Designing a nanobody against a putative tick microplusin

The nanobody covers a surface built from helical segments and short loops of a putative microplusin from Ixodes ticks. The patch combines acidic side chains, exposed backbone and a hydrophobic stretch. Every structure and effect described here is computed, and none rests on a binding measurement.

Target sequence: MKALLFTMTALLLCYSSVSLDYCELEYPDLHKWAVCVGLHSSVNLRTRILEVGKTLSCRNFLCTFGKFCLEGSPDMVLPVHFTAERIAELVTLWKECNLGN

Starting nanobody: QVQLQESGGGLVQAGGSLRLSCAASGRTSSIRSTGWFRKAPGKEREFVAAIRLSSGTIYYADSVKGRFAFSRDNAKNTVYLQMNSLKPEDTAVYYCVAVVPRSGGTTSRASEDYWGQGTQVTVSS

In silico complex, binder last:
Amino acid sequence: MKALLFTMTALLLCYSSVSLDYCELEYPDLHKWAVCVGLHSSVNLRTRILEVGKTLSCRNFLCTFGKFCLEGSPDMVLPVHFTAERIAELVTLWKECNLGN
Amino acid sequence: QVQLQESGGGLVQAGGSLRLSCAASGRTSSIRSTGWFRKAPGKEREFVAAIRLSSGTIYYADSVKGRFAFSRDNAKNTVYLQMNSLKPEDTAVYYCVAVVPRSGGTTSRASEDYWGQGTQVTVSS
């Protein structure tokens, strides 16, 4: 019961209150996050990130996420490029790739 | 530094049309992208349409493709959202947003978002 409540509520609250704001990372930590996303993302998500990166003339995920920070805040930019399912996976990866925990 | 004023909202019957406007003032030459988001009661803010000025590429949410058309008038610093074939589920407050470069700091953040006050669109069944 408590796990089900946390997963549904936490997804909405984490996005709004514990934001997936990789732009607040210093550049070395953005690199670590981009590498972790590359290693652990599903094929569906990874393929979409690569597709978006090509439109930005990026050869890697660090370039892609860096250019997202030029386009706007993550809560504005991510819905432009990704479905809600893909954003939910990015939120999951944000928690898993928070590398000091 | 950038102010945004939305207009053109109102009440319309399903199947009808509205045209929203967003006029930008202030440091408008700094704007890198503009777009529209919407918020319905009890829902998260939802992307509607945007343009990336570097490429001129226009993006639409799947829920509005083929019904809504984004356009701009650079001489007037104004963007538009033509909304056709409106449905009750399009009922929301519509917000214009502009993205401006940000310099300085130690983080990876390179932009700031500026938002208008919103304009109400209500689609009756």

Residues are numbered sequentially along each chain, without an antibody numbering scheme. At the start, the binder's third hypervariable loop, CDR3, hydrogen-bonds to the backbone around target Cys23 and Cys69. Its CDR2 and framework meet target Glu71, Met76, Pro79 and Val80. Each variant is made from, and compared with, the working design, the best so far.

1. With Y59N and D113S, predicted binding is much weaker. Binder Tyr59 in CDR2 packs against target Val80 and His81, while Asp113 in CDR3 hydrogen-bonds to target Ser73. Serine would remove a possible repulsion from target Asp75, but asparagine offers less packing surface than tyrosine. The variant has no reliable pose, so its new contacts are unknown.

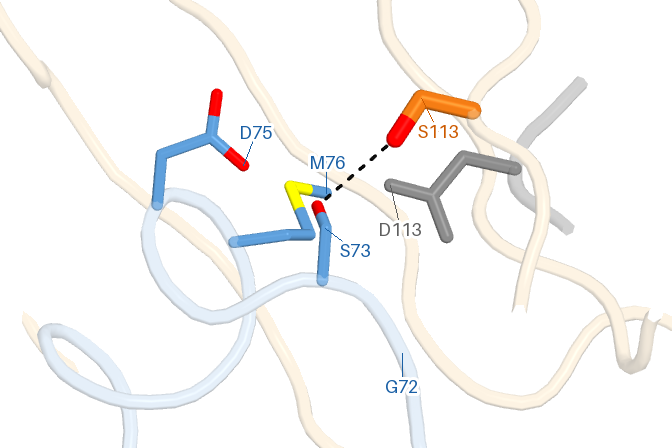
D113S near target Ser73 and Asp75, with the old side chain gray, the new one orange and target residues blue. These views use one predicted model apiece and draw its polar contacts as dashes; a bond that most other predictions lack is treated as absent in the text.

2. S108G and D113I are expected to hurt greatly. Binder Ser108 pairs its backbone with target Cys23 and Leu25 and makes a further hydrogen bond to the Leu25 backbone. Glycine may loosen this part of CDR3, and isoleucine has no polar side chain to offer target Ser73. The complex becomes too uncertain to separate these effects.

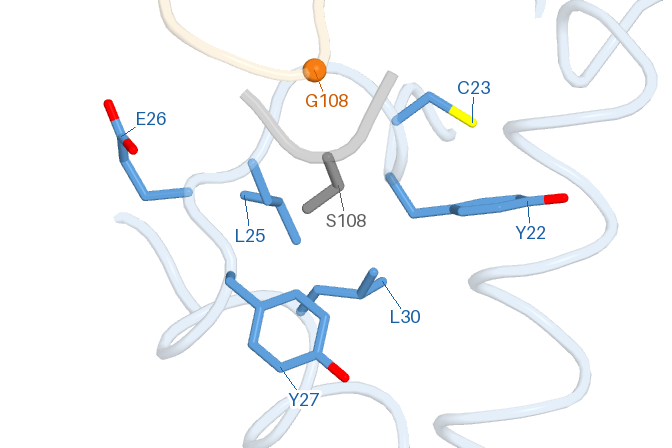
S108G beside target Cys23, Leu25 and Tyr27.

3. The CDR2 changes L53G and T57I weaken predicted binding. Neither original residue touches the target consistently, and the variant cannot be placed with confidence. The contacts do not explain this result.

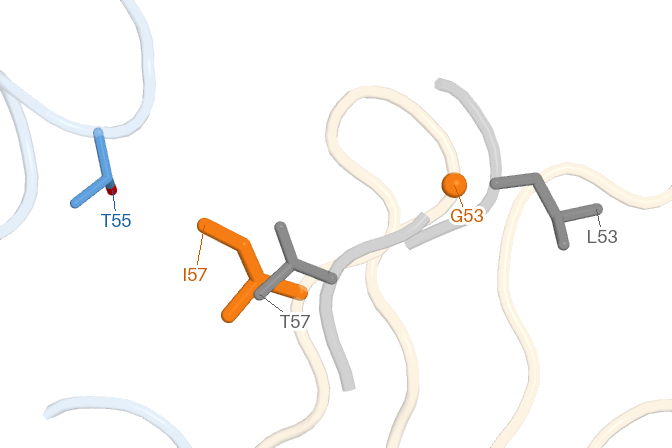
L53G and T57I, shown with target Thr55.

4. R52K with T107K is expected to hurt. Binder Arg52 forms a salt bridge with target Glu71 and rests against Leu56, while Thr107 hydrogen-bonds to the target's Cys23 backbone and packs against Glu24. Lysines might seem suited to these acidic neighbours, yet no dependable pose emerges. Complementary charge alone appears insufficient.

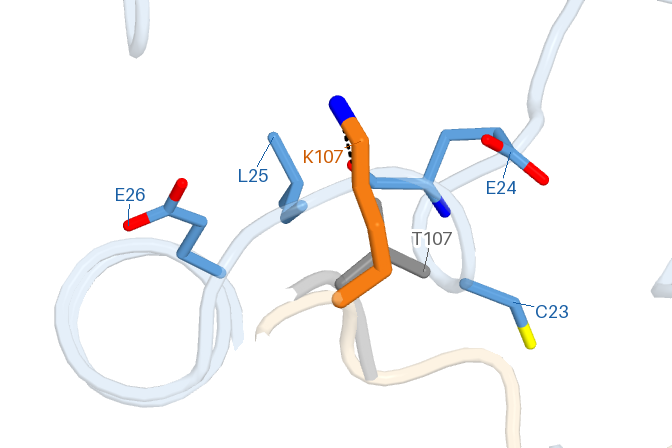
T107K alongside target Cys23, Glu24 and Glu26.

5. Combining Y59R and S108H makes predicted binding much weaker. Arginine replaces the ring lying against target Val80 and His81. Histidine puts a ring where the small serine nestles against target Cys23, and could crowd the backbone pairing, although the model is too uncertain to show this.

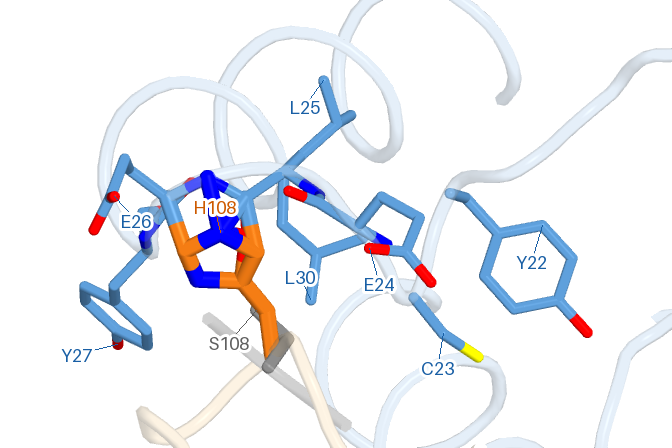
S108H among target Cys23, Leu25, Tyr27 and Leu30.

6. Y59W, V99R, R109Y and D113E together are expected to hurt severely. Binder Val99 packs against target Glu71, Gly72 and Met76, where a long, charged arginine may fit poorly. Tyrosine cannot reproduce the salt bridges from binder Arg109 to target Asp21 and Glu24. With four changes and no trustworthy pose, the cause remains open.

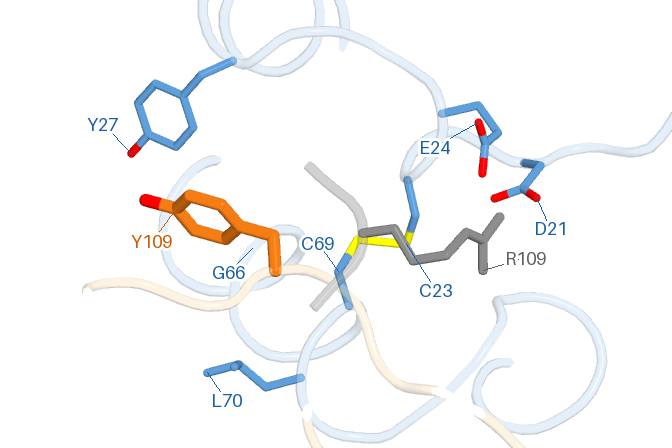
R109Y, laid onto the earlier pose, near target Asp21, Cys23 and Glu24.

7. Predicted binding is also much weaker with Y59W and R109S. Tryptophan enlarges the ring against target Val80, and serine removes the charge facing target Asp21 and Glu24. The binder again finds no clear position. Both variants that replace Arg109 also contain Y59W, so either position could be responsible.

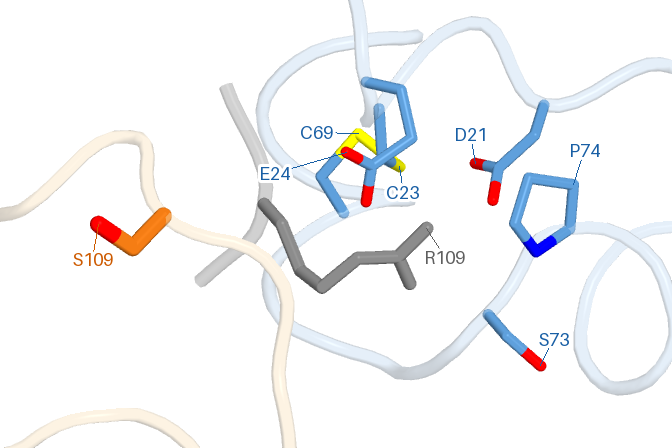
R109S, laid onto the earlier pose, with target Asp21, Glu24 and Cys69.

8. S33N and S111R are expected to hurt considerably. Binder Ser33 in CDR1 only grazes target Glu71 and Met76. Ser111 in CDR3 hydrogen-bonds to the backbone of target Cys69 and Gly72 and packs against Leu70. A flexible, charged arginine may suit that spot poorly, but its contacts are unresolved.

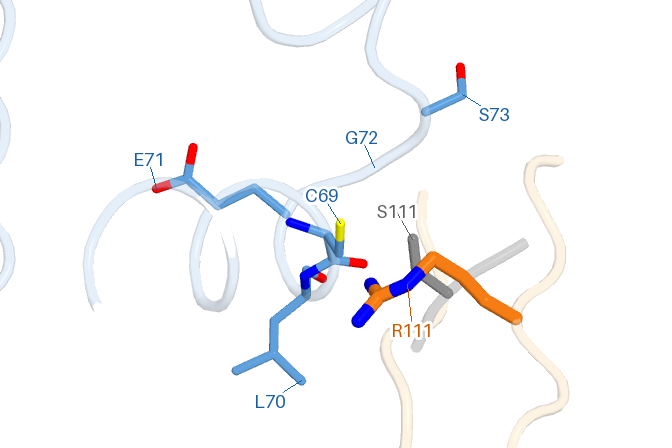
S111R, laid onto the earlier pose, beside target Cys69, Leu70 and Gly72.

9. With G105S and S111Y, predicted binding is stronger, and this variant becomes the working design. Binder position 105 makes no consistent contact before or after. Tyr111 trades the serine's contacts for packing against target Cys23, Gly72 and Ser73, so a flat ring spanning two target segments plausibly contributes, though it is not tested alone. Binder Phe37 gains contact with target Asp75. The gain comes despite losing the Arg109 salt bridge to target Asp21, Tyr59 packing on target His81 and Val99 packing on target Glu71.

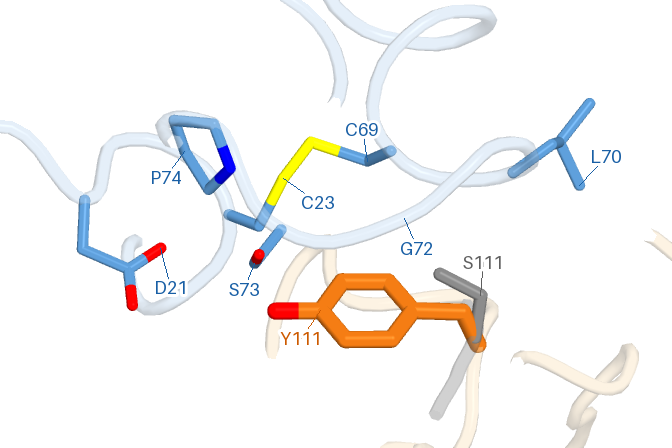
S111Y next to target Cys23, Gly72 and Ser73.

10. Y59M, T107Y, S108V and A110E make predicted binding much weaker. Three of these changes fall in the CDR3 stretch that hydrogen-bonds to the target backbone. Valine adds branching at position 108, and glutamate brings charge where binder Ala110 pairs with target Cys69 and packs against Leu70. Either could disturb the fit, but no convincing pose is available to check.

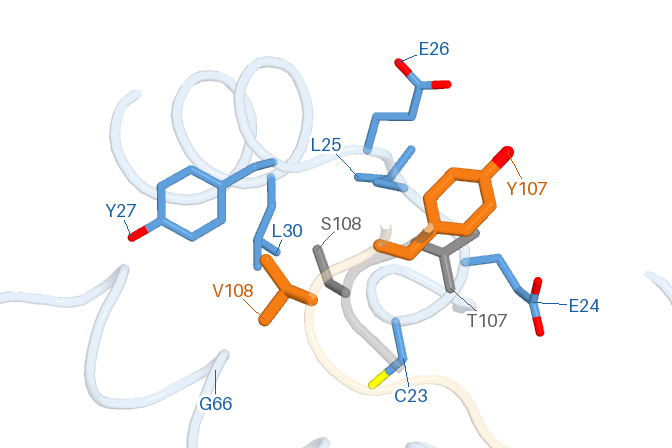
S108V and T107Y facing target Cys23, Glu24 and Leu25.

11. R52V, Y59Q, S103R and T106K are expected to help, and all four are carried forward. Binder Val52 gives up the salt bridge to target Glu71 and instead packs against Glu71 and Val80. Gln59 keeps the contact with Val80, while Arg103 makes no lasting contact. In CDR3, Lys106 packs against target Glu26 and forms a salt bridge with it, where threonine hardly reached. Binder Ser33 and Ser54 gain hydrogen bonds to the backbone and side chain of target Glu71, respectively, and Ala50 meets target Met76. The shorter valine may let CDR2 settle closer.

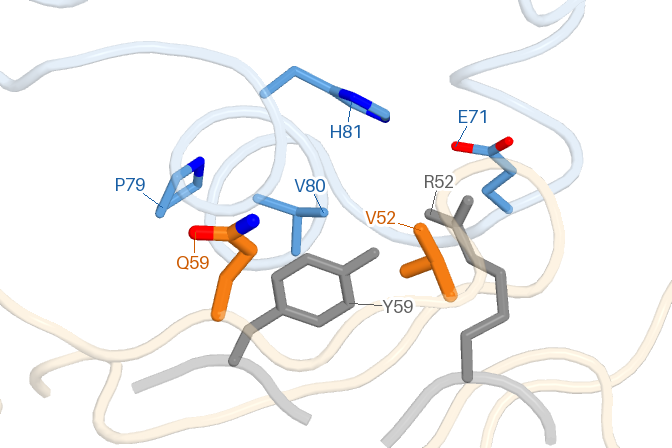
R52V and Y59Q near target Glu71, Val80 and His81.

12. Predicted binding is far weaker with T34S, G35R, S54R and V97L. Binder Val97 packs against target Met76, which Thr34 and Gly35 just brush, so arginine at 35 and leucine at 97 may overfill the space around it. S54R also replaces a serine that contacts target Leu56 and Glu71. The new arrangement cannot be established.

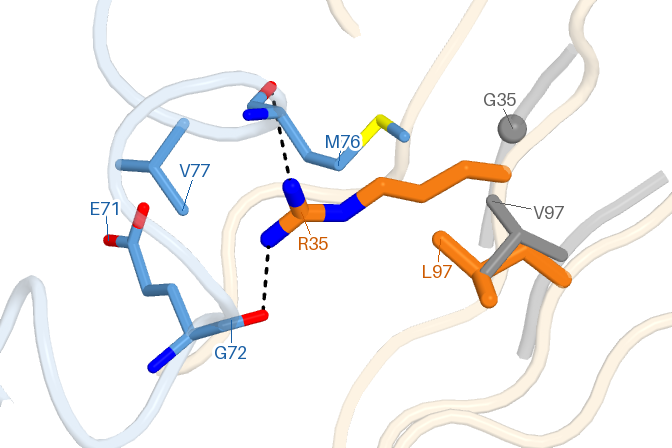
G35R and V97L around target Met76 and Val77.

13. T34M and S54K are expected to hurt markedly. Binder Met34 only skims target Met76, as threonine did. Lys54 loses the serine's packing against target Leu56 and hydrogen bond to Glu71, with no salt bridge in return, and binder Lys106 stops packing against target Glu26. A long basic side chain may fit poorly at 54, though neither one tried there is tested alone.

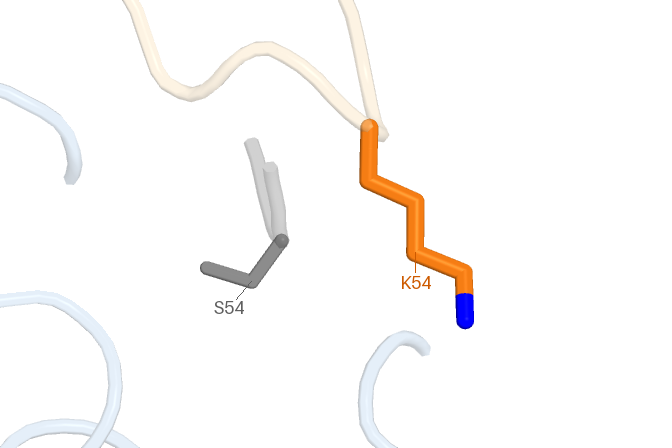
S54K, with the old binder laid onto the new pose and no target residue close enough to draw.

14. Q59Y and S108L leave predicted binding much weaker, with no well-defined pose. Tyrosine has already been accommodated against target Val80 in earlier working designs. Suspicion therefore falls more on leucine, which may be too bulky for the backbone pairing with target Cys23 and Leu25.

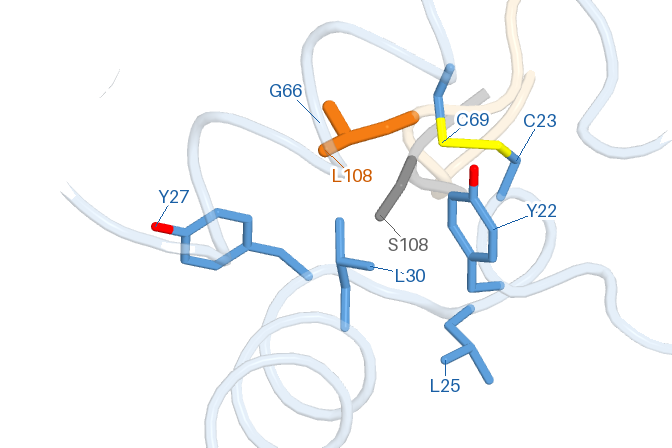
S108L surrounded by target Cys23, Leu25, Tyr27 and Leu30.

15. Reverting two positions with V52R and K106T is expected to hurt greatly. Binder Arg52 regains its salt bridge to target Glu71 but lacks the valine's contact with Val80, and Ser54 loses its bond to Glu71. Thr106 gives up the salt bridge and most contact with target Glu26. This supports Val52 and Lys106 as a pair without showing which matters more.

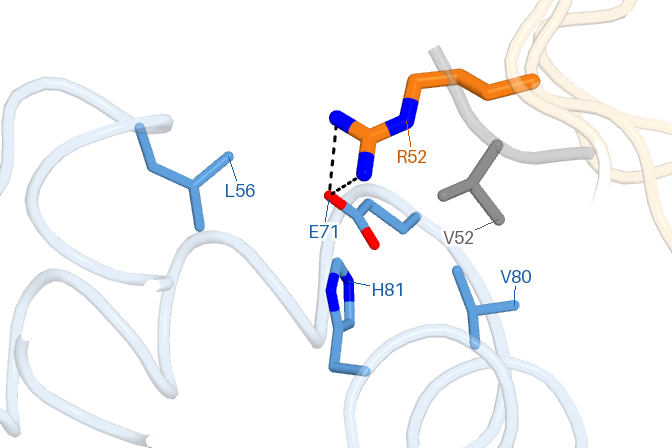
V52R beside target Leu56, Glu71 and Val80.

16. L53G and S55D strengthen predicted binding, and both are kept. Binder Gly53 lightly touches target Glu71, while Asp55 loses the serine's faint contacts with target Val80 and His81. The Ser54 hydrogen bond to Glu71 also disappears, so it seems dispensable. These contacts do not account for the gain, which may come from the shape of CDR2. Since L53G also appears in variant 3, its effect may depend on its neighbours.

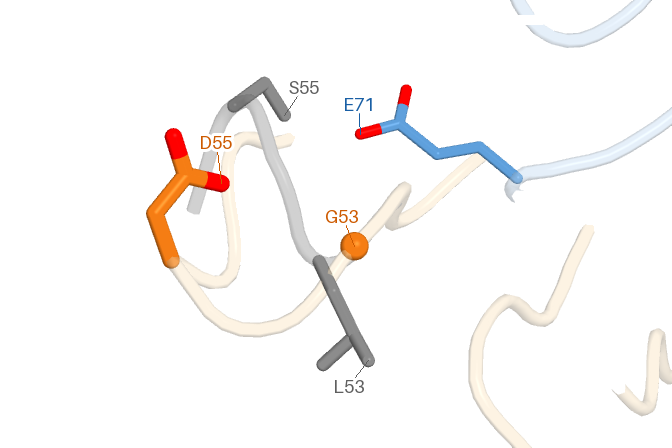
S55D and L53G near target Glu71, with the old binder laid onto the new pose.

Variant 16 is the best design overall, carrying R52V, L53G, S55D, Y59Q, S103R, G105S, T106K and S111Y. Its predicted binding is much stronger than that of the starting nanobody, although confidence in the modelled interface is moderate.

Final nanobody: QVQLQESGGGLVQAGGSLRLSCAASGRTSSIRSTGWFRKAPGKEREFVAAIVGSDGTIQYADSVKGRFAFSRDNAKNTVYLQMNSLKPEDTAVYYCVAVVPRRGSKTSRAYEDYWGQGTQVTVSS

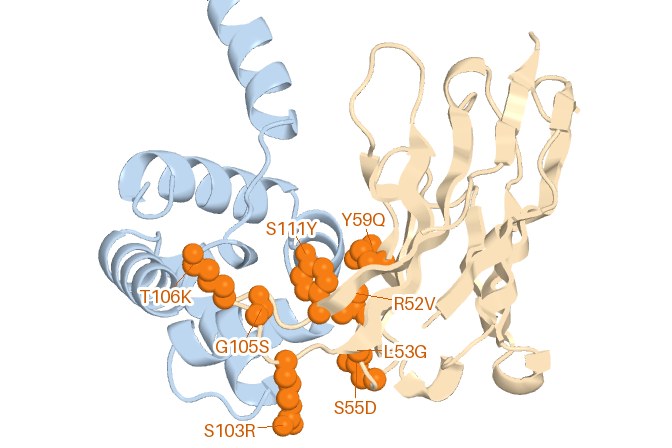
The whole final complex, with the target pale blue, the binder pale orange and side chains that differ from the start as orange spheres.

The predictions favor a CDR3 whose residues 107 to 111 hydrogen-bond to the target backbone at Cys23, Leu25 and Cys69. This stretch appears suited to threonine at 107, a small serine at 108, arginine at 109, alanine at 110 against target Leu70, and tyrosine at 111 over target Gly72 and Ser73. Lysine at 106 reaches target Glu26.

A second, largely hydrophobic patch completes the interface. Binder Phe37, Ala50, Val97 and Val99 surround target Met76, Phe47 covers target Pro79, and Val52, Thr57 and Gln59 meet target Val80. Binder Ser33 adds a hydrogen bond to the backbone of target Glu71.

The predictions disfavor replacing Ser108, adding bulk around target Met76, and placing long basic side chains at binder position 54. Since every variant combines changes, these preferences are inferences. On this acidic surface, positive charge seems useful only where it also preserves close packing and backbone pairing.